Scientist: How does the starting design, a 90-residue minibinder, sit on this Spiroplasma methyltransferase?

The target is: MRVISGKYKGRALQTLEGMNTRPMPARVKEDLFNILDNYFIYENKVGLDIFSGSGQLGIEGLSRGLRQCYLNDYHEGALKIIQNNIRNLKIDNAIILNVDYQVLLTNFINNNIKIDILFLDPPFKQIDYYYDIITCILENNLLNNYGIIVCEANQALSFDNYNLVILKTKNYKNKYLYILRIEKEDDTNNE

The binder is: MKKKTEEEIKKLRAEIIETLEELVEEFEKEGNPELVKMAKYLIFVMINQPDKFEKPFRKFEFEVIKIIKGNKEARKLIREVNRLLSKLQQ

Computed backbone of the complex, before any changes:
């Protein structure tokens, strides 16, 4: 797997292939970031790759100009790969975490940490992870206005119960890629 | 975290204003009066209420991102504003 664009373009990333995680296919990653170019400007923005695996999505975001990105994975093997990739590329604006997602979200709430883009690719096919995390993010205002959620799932998801706009859906053989945006807030916030 | 002097902050804000003035010129060249109006509003905010600049700037970015996709100079100028803002926030 290689970084596609930006500061680290062409640099190789170590992956967890043959273990408990499956990296996003290179073609899907290219499609994702081509779509994001229509909706997102990376510079001076904060990202969260909450089930990061090798860090490939968060690192791509850092390469494209994210000010900072949190790279989290509870799996110890993933932690080692993230650490190796960050060290090898000499990335200085990643924050590496190795905690359960509920602990992570509680910490963000308590410290008023806000993000601009969420990469959401849980290791299991459990639909509850998607809705639990999205609900928490939205109810606690952890996503800045115009913020983006990128979901990769093995099944169709519904976002009708959220104040989210579906910017794009891409369907692959057994995968759904959703690019979501928080809905525009009331003009009263523009004082 | 490093402290910034008042002089350093004023310099960065002035660079943001200068960069936004170049963006106004770019939008004037394209003949897009709505984008010109939006960029001039950002200059007004940076001059008069700099601590409130980030929110309208994010709204501006969202509204223009597709329009400026084929305009390398406008994209470069917006990236430069972001780099300068990042320095202010460090």
């Amino acid at each position: 797997m290689r970084v596609i664009s930006g500061k680290y373009k062409g640099r190789a990333l170590q992956t967890l292939e043959g273990m408990n995680t499956r990296p996003m296919p290179a073609r899907v990653k290219e499609d994702l970031f081509n779509i994001l170019d229509n909706y997102f400007i990376y510079e001076n923005k904060v990202g969260l790759d909450i089930f990061s695996g090798s860090g490939q999505l968060g690192i791509e975001g850092l390469s494209r100009g994210l000010r900072q990105c949190y790279l989290n994975d509870y799996h110890e093997g993933a932690l080692k790969i993230i650490q190796n990739n960050i060290r090898n590329l000499k990335i200085d604006n990643a924050i590496i975490l190795n905690v359960d997602y509920q602990v992570l979200l509680t910490n963000f709430i308590n410290n008023n940490i806000k993000i601009d883009i969420l990469f959401l690719d849980p290791p299991f096919k459990q639909i509850d992870y998607y809705y639990d995390i999205i609900t928490c993010i939205l109810e606690n205002n952890l996503l800045n206005n115009y913020g983006i959620i990128v979901c990769e799932a093995n099944q169709a998801l519904s976002f009708d119960n959220y104040n989210l706009v579906i910017l794009k859906t891409k369907n692959y053989k057994n995968k759904y890629l959703y690019i979501l945006r928080i809905e525009k807030e009331d003009d009263t916030n523009n004082e | 975290m490093k402290k910034k002097t008042e002089e350093e902050i004023k310099k960065l804000r002035a660079e943001i204003i200068e960069t936004l003035e170049e963006l106004v010129e770019e939008f004037e060249k394209e003949g897009n009066p709505e984008l010109v109006k939006m960029a001039k509003y950002l200059i007004f905010v940076m001059i008069n209420q700099p601590d409130k600049f980030e929110k309208p700037f994010r709204k501006f970015e969202f509204e223009v991102i597709k329009i400026i996709k084929g305009n390398k100079e406008a994209r470069k100028l917006i990236r430069e504003v972001n780099r300068l803002l990042s320095k202010l926030q460090q």

Colleague: Every structure and binding outcome here is computed, with nothing measured. The binder's third helix lays E61, F62 and I65 across target residues N38 to I41, Y146 and R181. Its fourth helix meets the target's loop residues E43 and N44. Each mutant is compared with the parent, the best design so far.

Scientist: What happens with K55->H + E61->Q + N82->K?

Colleague: Binder K55 has no steady contact, E61 rests on target I41 and forms a salt bridge with K45, and binder N82 touches target E43 and N44. The mutant is strongly disfavored by the calculation and has no reliable pose. Neutralizing the salt bridge may contribute, but the swaps can't be separated.

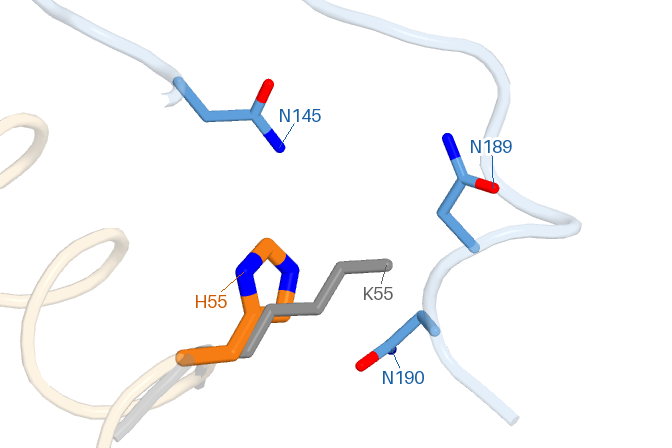
K55->H laid onto the parent's pose, with the old side chain gray, the new one orange, and target N145, N189 and N190 blue. In every panel, a dashed line is a polar contact in that particular model; only those that persist from model to model count as bonds in the text.

Scientist: And R58->A, in the third helix?

Colleague: The arginine pairs with target D116 while lying against the similarly charged K45. Alanine is predicted to be harmful, and the binder's placement becomes uncertain. In this parent, the arginine's contacts may outweigh the repulsion.

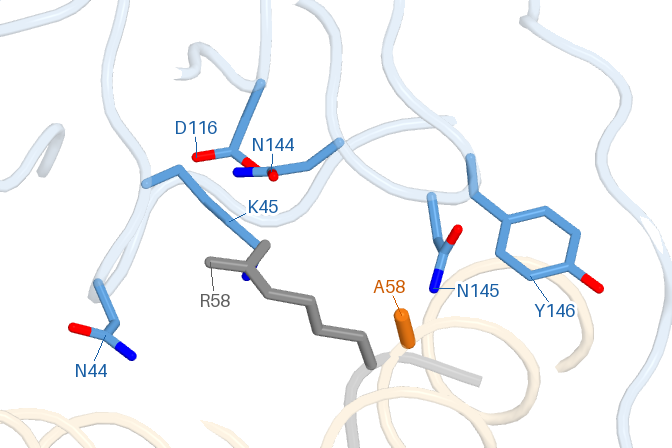
R58->A, with target K45, D116 and Y146.

Scientist: What about its neighbor, K59->W?

Colleague: That lysine leans on target Y146, close to the positive K184. The mutant is expected to be a weaker binder. It yields no dependable pose, so poor accommodation of the bulky ring is only a guess.

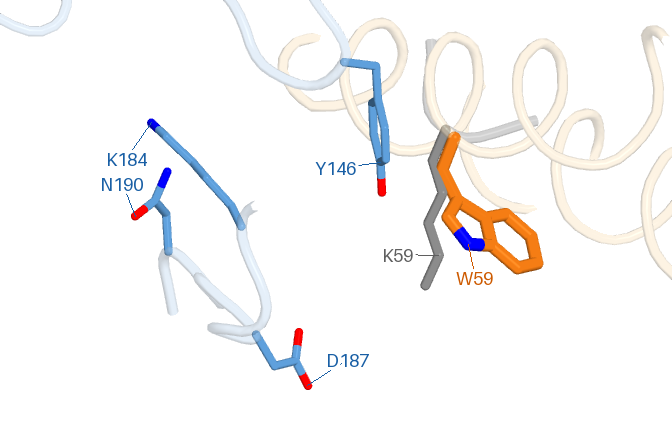
K59->W, with target Y146, K184 and D187.

Scientist: How does R58->G fare?

Colleague: This again removes the arginine that touches target K45 and D116. The predicted loss is large, with no trustworthy placement. Glycine's flexibility tends to destabilize helices, which could explain why it fares worse than alanine.

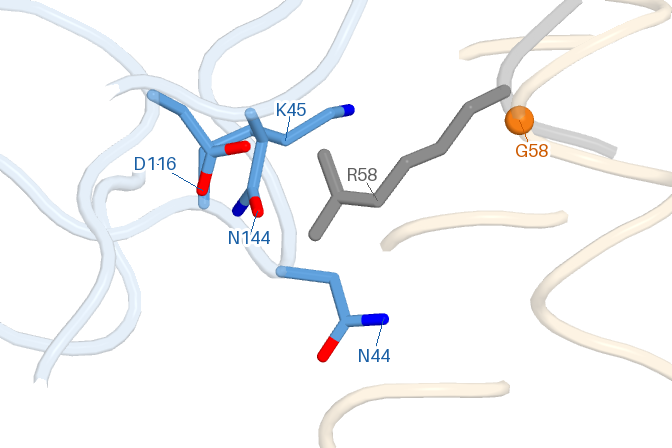
R58->G, with target N44, K45 and D116.

Scientist: What does Q89->K do, at the end of the fourth helix?

Colleague: The glutamine hydrogen-bonds to target N44. Lysine is favored by the calculation, and this mutant becomes the parent. The old bond disappears and the lysine sits near the target's positive R67, but binder E54 now bonds to target N44. That may compensate, since the lysine's own contacts don't explain the gain.

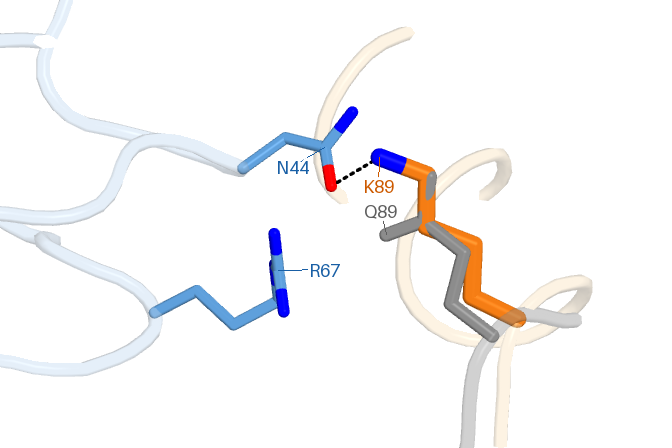
Q89->K, with target N44 and R67.

Scientist: And E28->K, in the first helix?

Colleague: The glutamate makes no lasting contact with the target. Reversing its charge brings a predicted loss. The lysine makes none either, but binder R83 loses a salt bridge to target E43, suggesting an indirect effect.

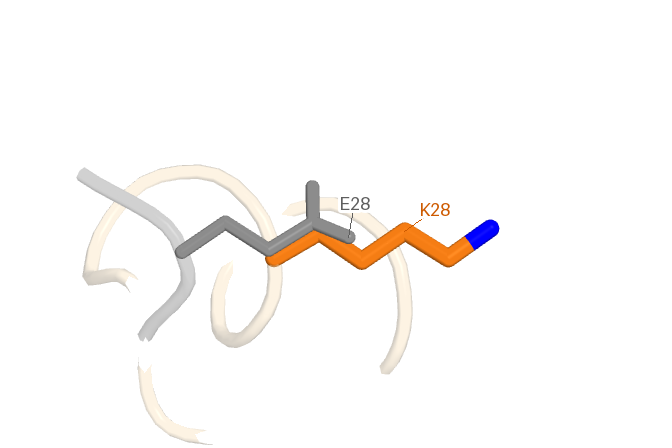
E28->K, with no target residue close enough to draw.

Scientist: What about F60->L?

Colleague: The phenylalanine belongs to the third helix but doesn't steadily touch the target. This mutant is expected to be a much stronger binder and becomes the parent, keeping K89. Leucine also stays off the target, yet binder F62 gains contact with target E183. Binder I65 leaves target N38 and F40, and binder K69 loses its hydrogen bond to target N38. Perhaps the smaller side chain lets the helix settle differently.

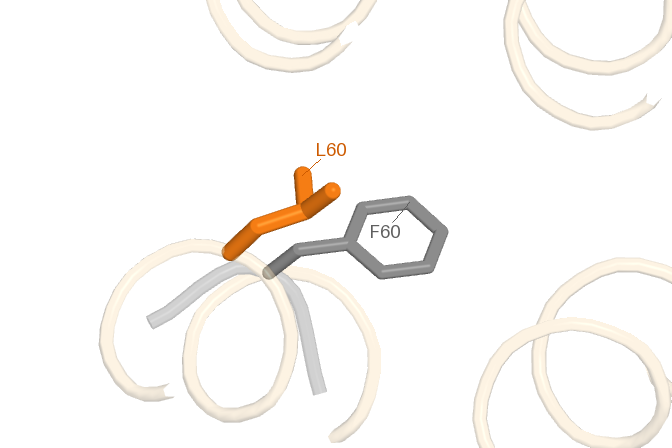
F60->L, with no target residue within drawing range.

Scientist: Does R75->K change anything?

Colleague: This fourth-helix arginine hydrogen-bonds to the backbone of target D37. The swap is predicted to be harmless but no improvement, so the parent stays. Lysine makes the same bond, suggesting that either long donor serves.

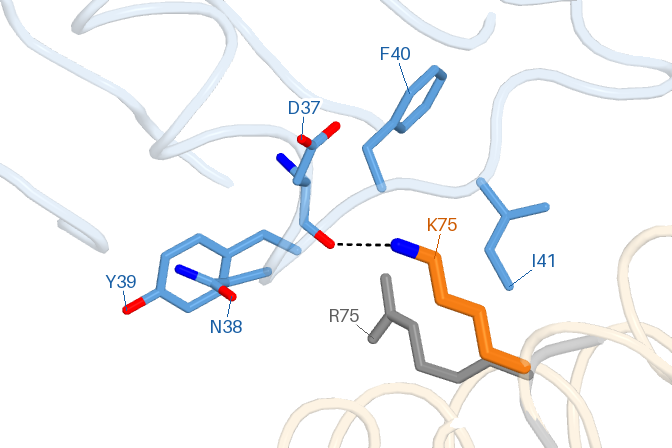
R75->K, with target D37 through I41.

Scientist: And K4->P?

Colleague: That lysine lies in a loop near the binder's beginning, with no steady target partner. The prediction is essentially unchanged, and the swap isn't kept. Proline gains no contact, and the loop probably tolerates its rigidity.

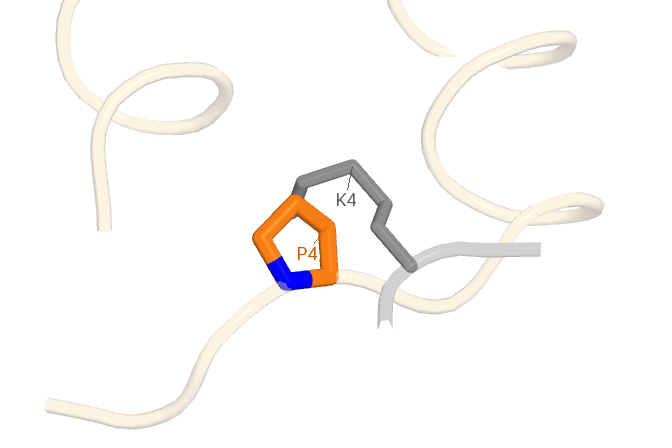
K4->P, with no target residue near enough to show.

Scientist: What happens with R79->N?

Colleague: From the fourth helix, the arginine lies against target E43. Asparagine is predicted to be very harmful, leaving no reliable pose. A short, neutral side chain probably can't replace a long, positive one beside that glutamate.

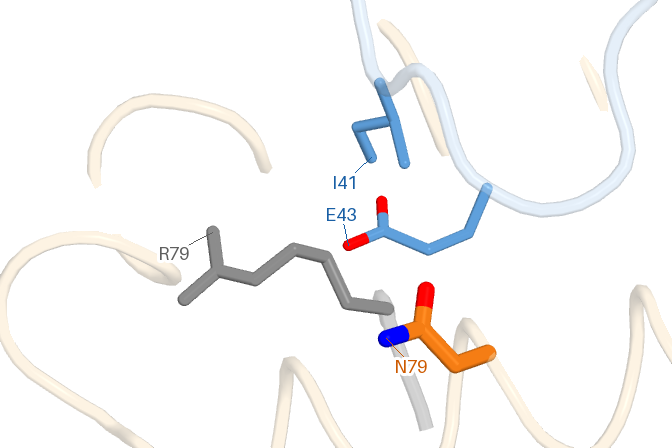
R79->N, with target I41 and E43.

Scientist: How about R58->H + R75->K + R79->M?

Colleague: In this parent, the arginines meet target K45 and Y146, the D37 backbone, and E43, respectively. The calculation strongly disfavors the combination. Histidine keeps target Y146 and bonds to the N145 backbone, lysine keeps the D37 bond, and methionine still touches E43. Since R75->K alone is neutral, suspicion falls on the other swaps. Losing the charge at binder position 79 would fit the asparagine result, but it isn't isolated here.

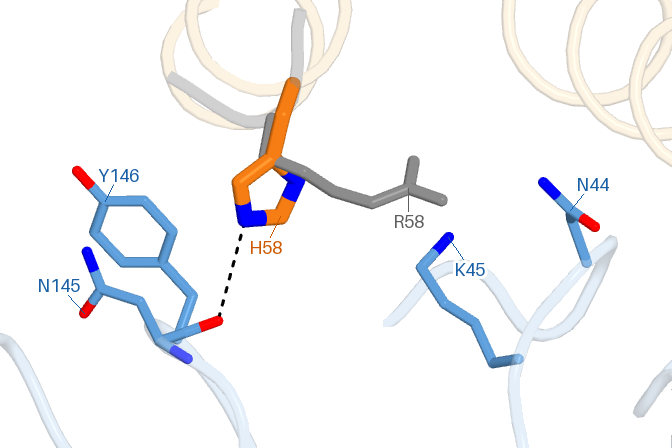
R58->H, with target K45, N145 and Y146.

Scientist: And E34->K + Y41->K + R58->A?

Colleague: Binder E34 and Y41, in the second helix, have no steady target contacts, while R58 lies against target K45 and Y146. This is a predicted gain, and all three swaps enter the parent. Neither lysine engages the target. Alanine keeps the contact with target Y146 and removes a positive charge beside K45.

Scientist: How does that square with R58->A alone?

Colleague: In the starting design, that arginine has a salt bridge to target D116, which is already absent before these swaps. Removing it may therefore cost less. The second-helix changes could also matter, so no single swap gets the credit.

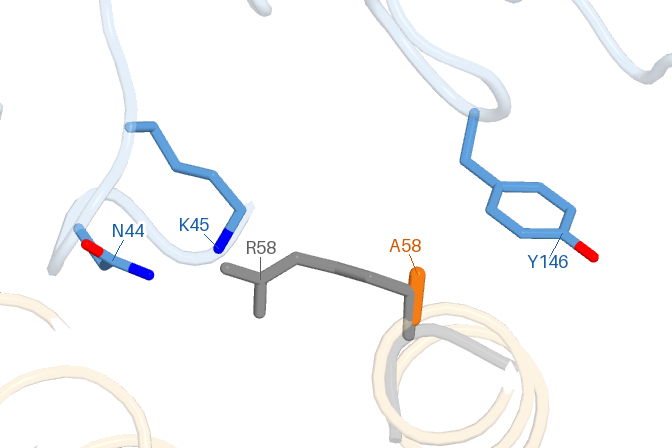
R58->A, with target N44, K45 and Y146.

Scientist: What about K55->R + K59->Y + F62->W?

Colleague: Binder K55 grazes target D187, K59 forms a salt bridge with target D186, and F62 nestles against target Y146, R181 and E183. The mutant is expected to be a much weaker binder. Arginine only brushes target N145, tyrosine trades the salt bridge for contact with target Y146 and D187, and tryptophan loses target E183. Either the missing charge pair or the larger ring's altered fit could be responsible.

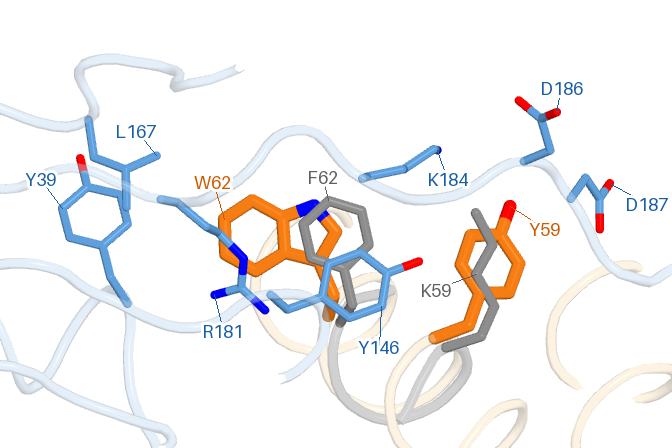
F62->W and K59->Y, with target Y146, R181, D186 and D187.

Scientist: How does S86->A do?

Colleague: This fourth-helix serine rests on target N44. The calculation finds little difference, so serine stays. Alanine keeps the contact, which suggests the hydroxyl adds little.

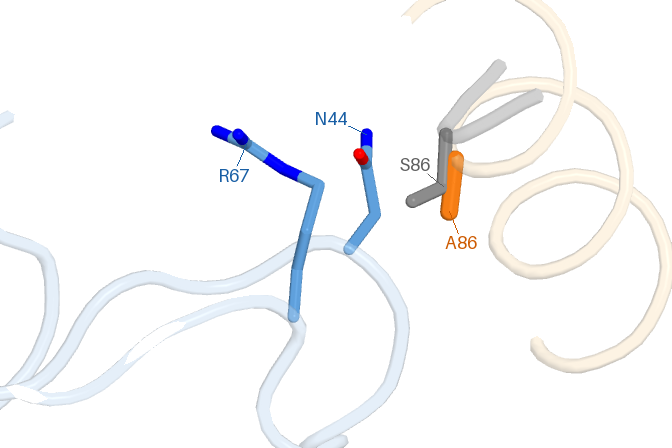
S86->A, with target N44 and R67.

Scientist: And K41->M + K55->L + I65->L?

Colleague: Binder K41 has no steady partner, K55 skims target D187, and I65 sits against target Y39 and I41. Together the swaps are predicted to be harmful. Binder M41 and L55 make no lasting contact, and L65 keeps target I41 but loses Y39, although binder I68 picks up target N38. Isoleucine's branching may suit this patch better, but the other swaps could contribute.

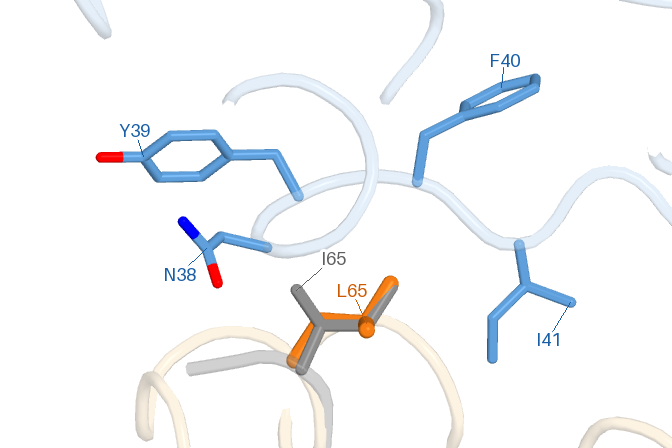
I65->L, with target N38, Y39, F40 and I41.

Scientist: What comes of I78->V + N82->V + K89->L?

Colleague: All lie in the binder's fourth helix, where I78 touches target I41, N82 touches target E43 and N44, and K89 is near target R67. The result is a large predicted loss, without a dependable pose. Valine shortens the hydrophobic reach at 78, removes a polar group at 82, and is a poor helix former. Any of these might matter, as might losing the lysine.

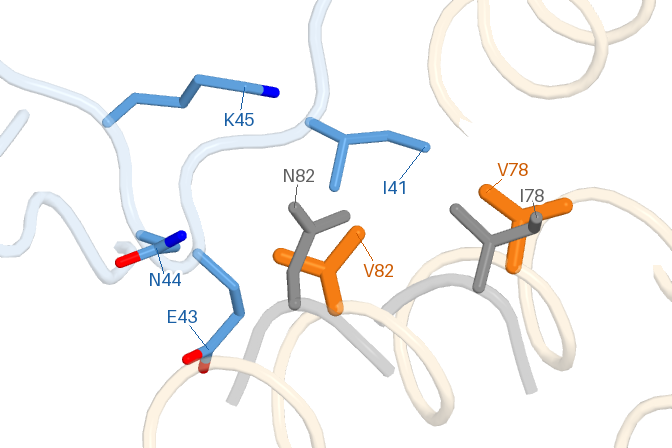
N82->V and I78->V, with target I41, E43, N44 and K45.

Scientist: Which design comes out best overall?

Colleague: The one carrying E34->K + Y41->K + R58->A + F60->L + Q89->K. It has a confidently modelled interface and is expected to be a much stronger binder than the start.

Its sequence is: MKKKTEEEIKKLRAEIIETLEELVEEFEKEGNPKLVKMAKKLIFVMINQPDKFEKPFAKLEFEVIKIIKGNKEARKLIREVNRLLSKLKQ

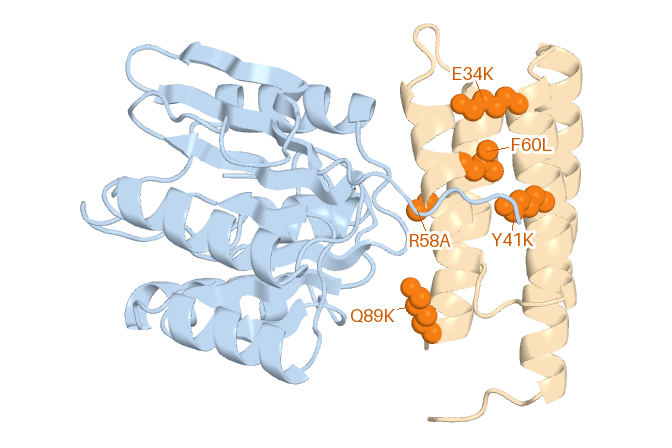
The whole final complex, with the target pale blue, the binder pale orange, and side chains that differ from the start as orange spheres.

Scientist: So what does this target want from a binder?

Colleague: The predictions favor a hydrophobic center, with binder F62 against target Y146, R181 and E183, binder I65 on target Y39 and I41, and binder I78 also on target I41. Around it they favor complementary charges: binder K59, E61 and R79 pair with target D186, K45 and E43, respectively. The binder's polar N82 meets target E43 and N44. Single swaps support keeping K59 and R79, while the case for the others rests on contacts and combined swaps.

Binder position 75 accepts arginine or lysine to reach the target's D37 backbone, and 86 accepts serine or alanine. Leucine is favored at 60 despite making no steady contact, and lysine at 89 despite a nearby like charge. Alanine at 58 is favored only in a later parent and alongside other swaps.

The predictions argue against glycine at binder position 58, aromatic replacements at 59, losing the positive charge at 79, and reversing the charge at 28, even though that position doesn't steadily touch the target.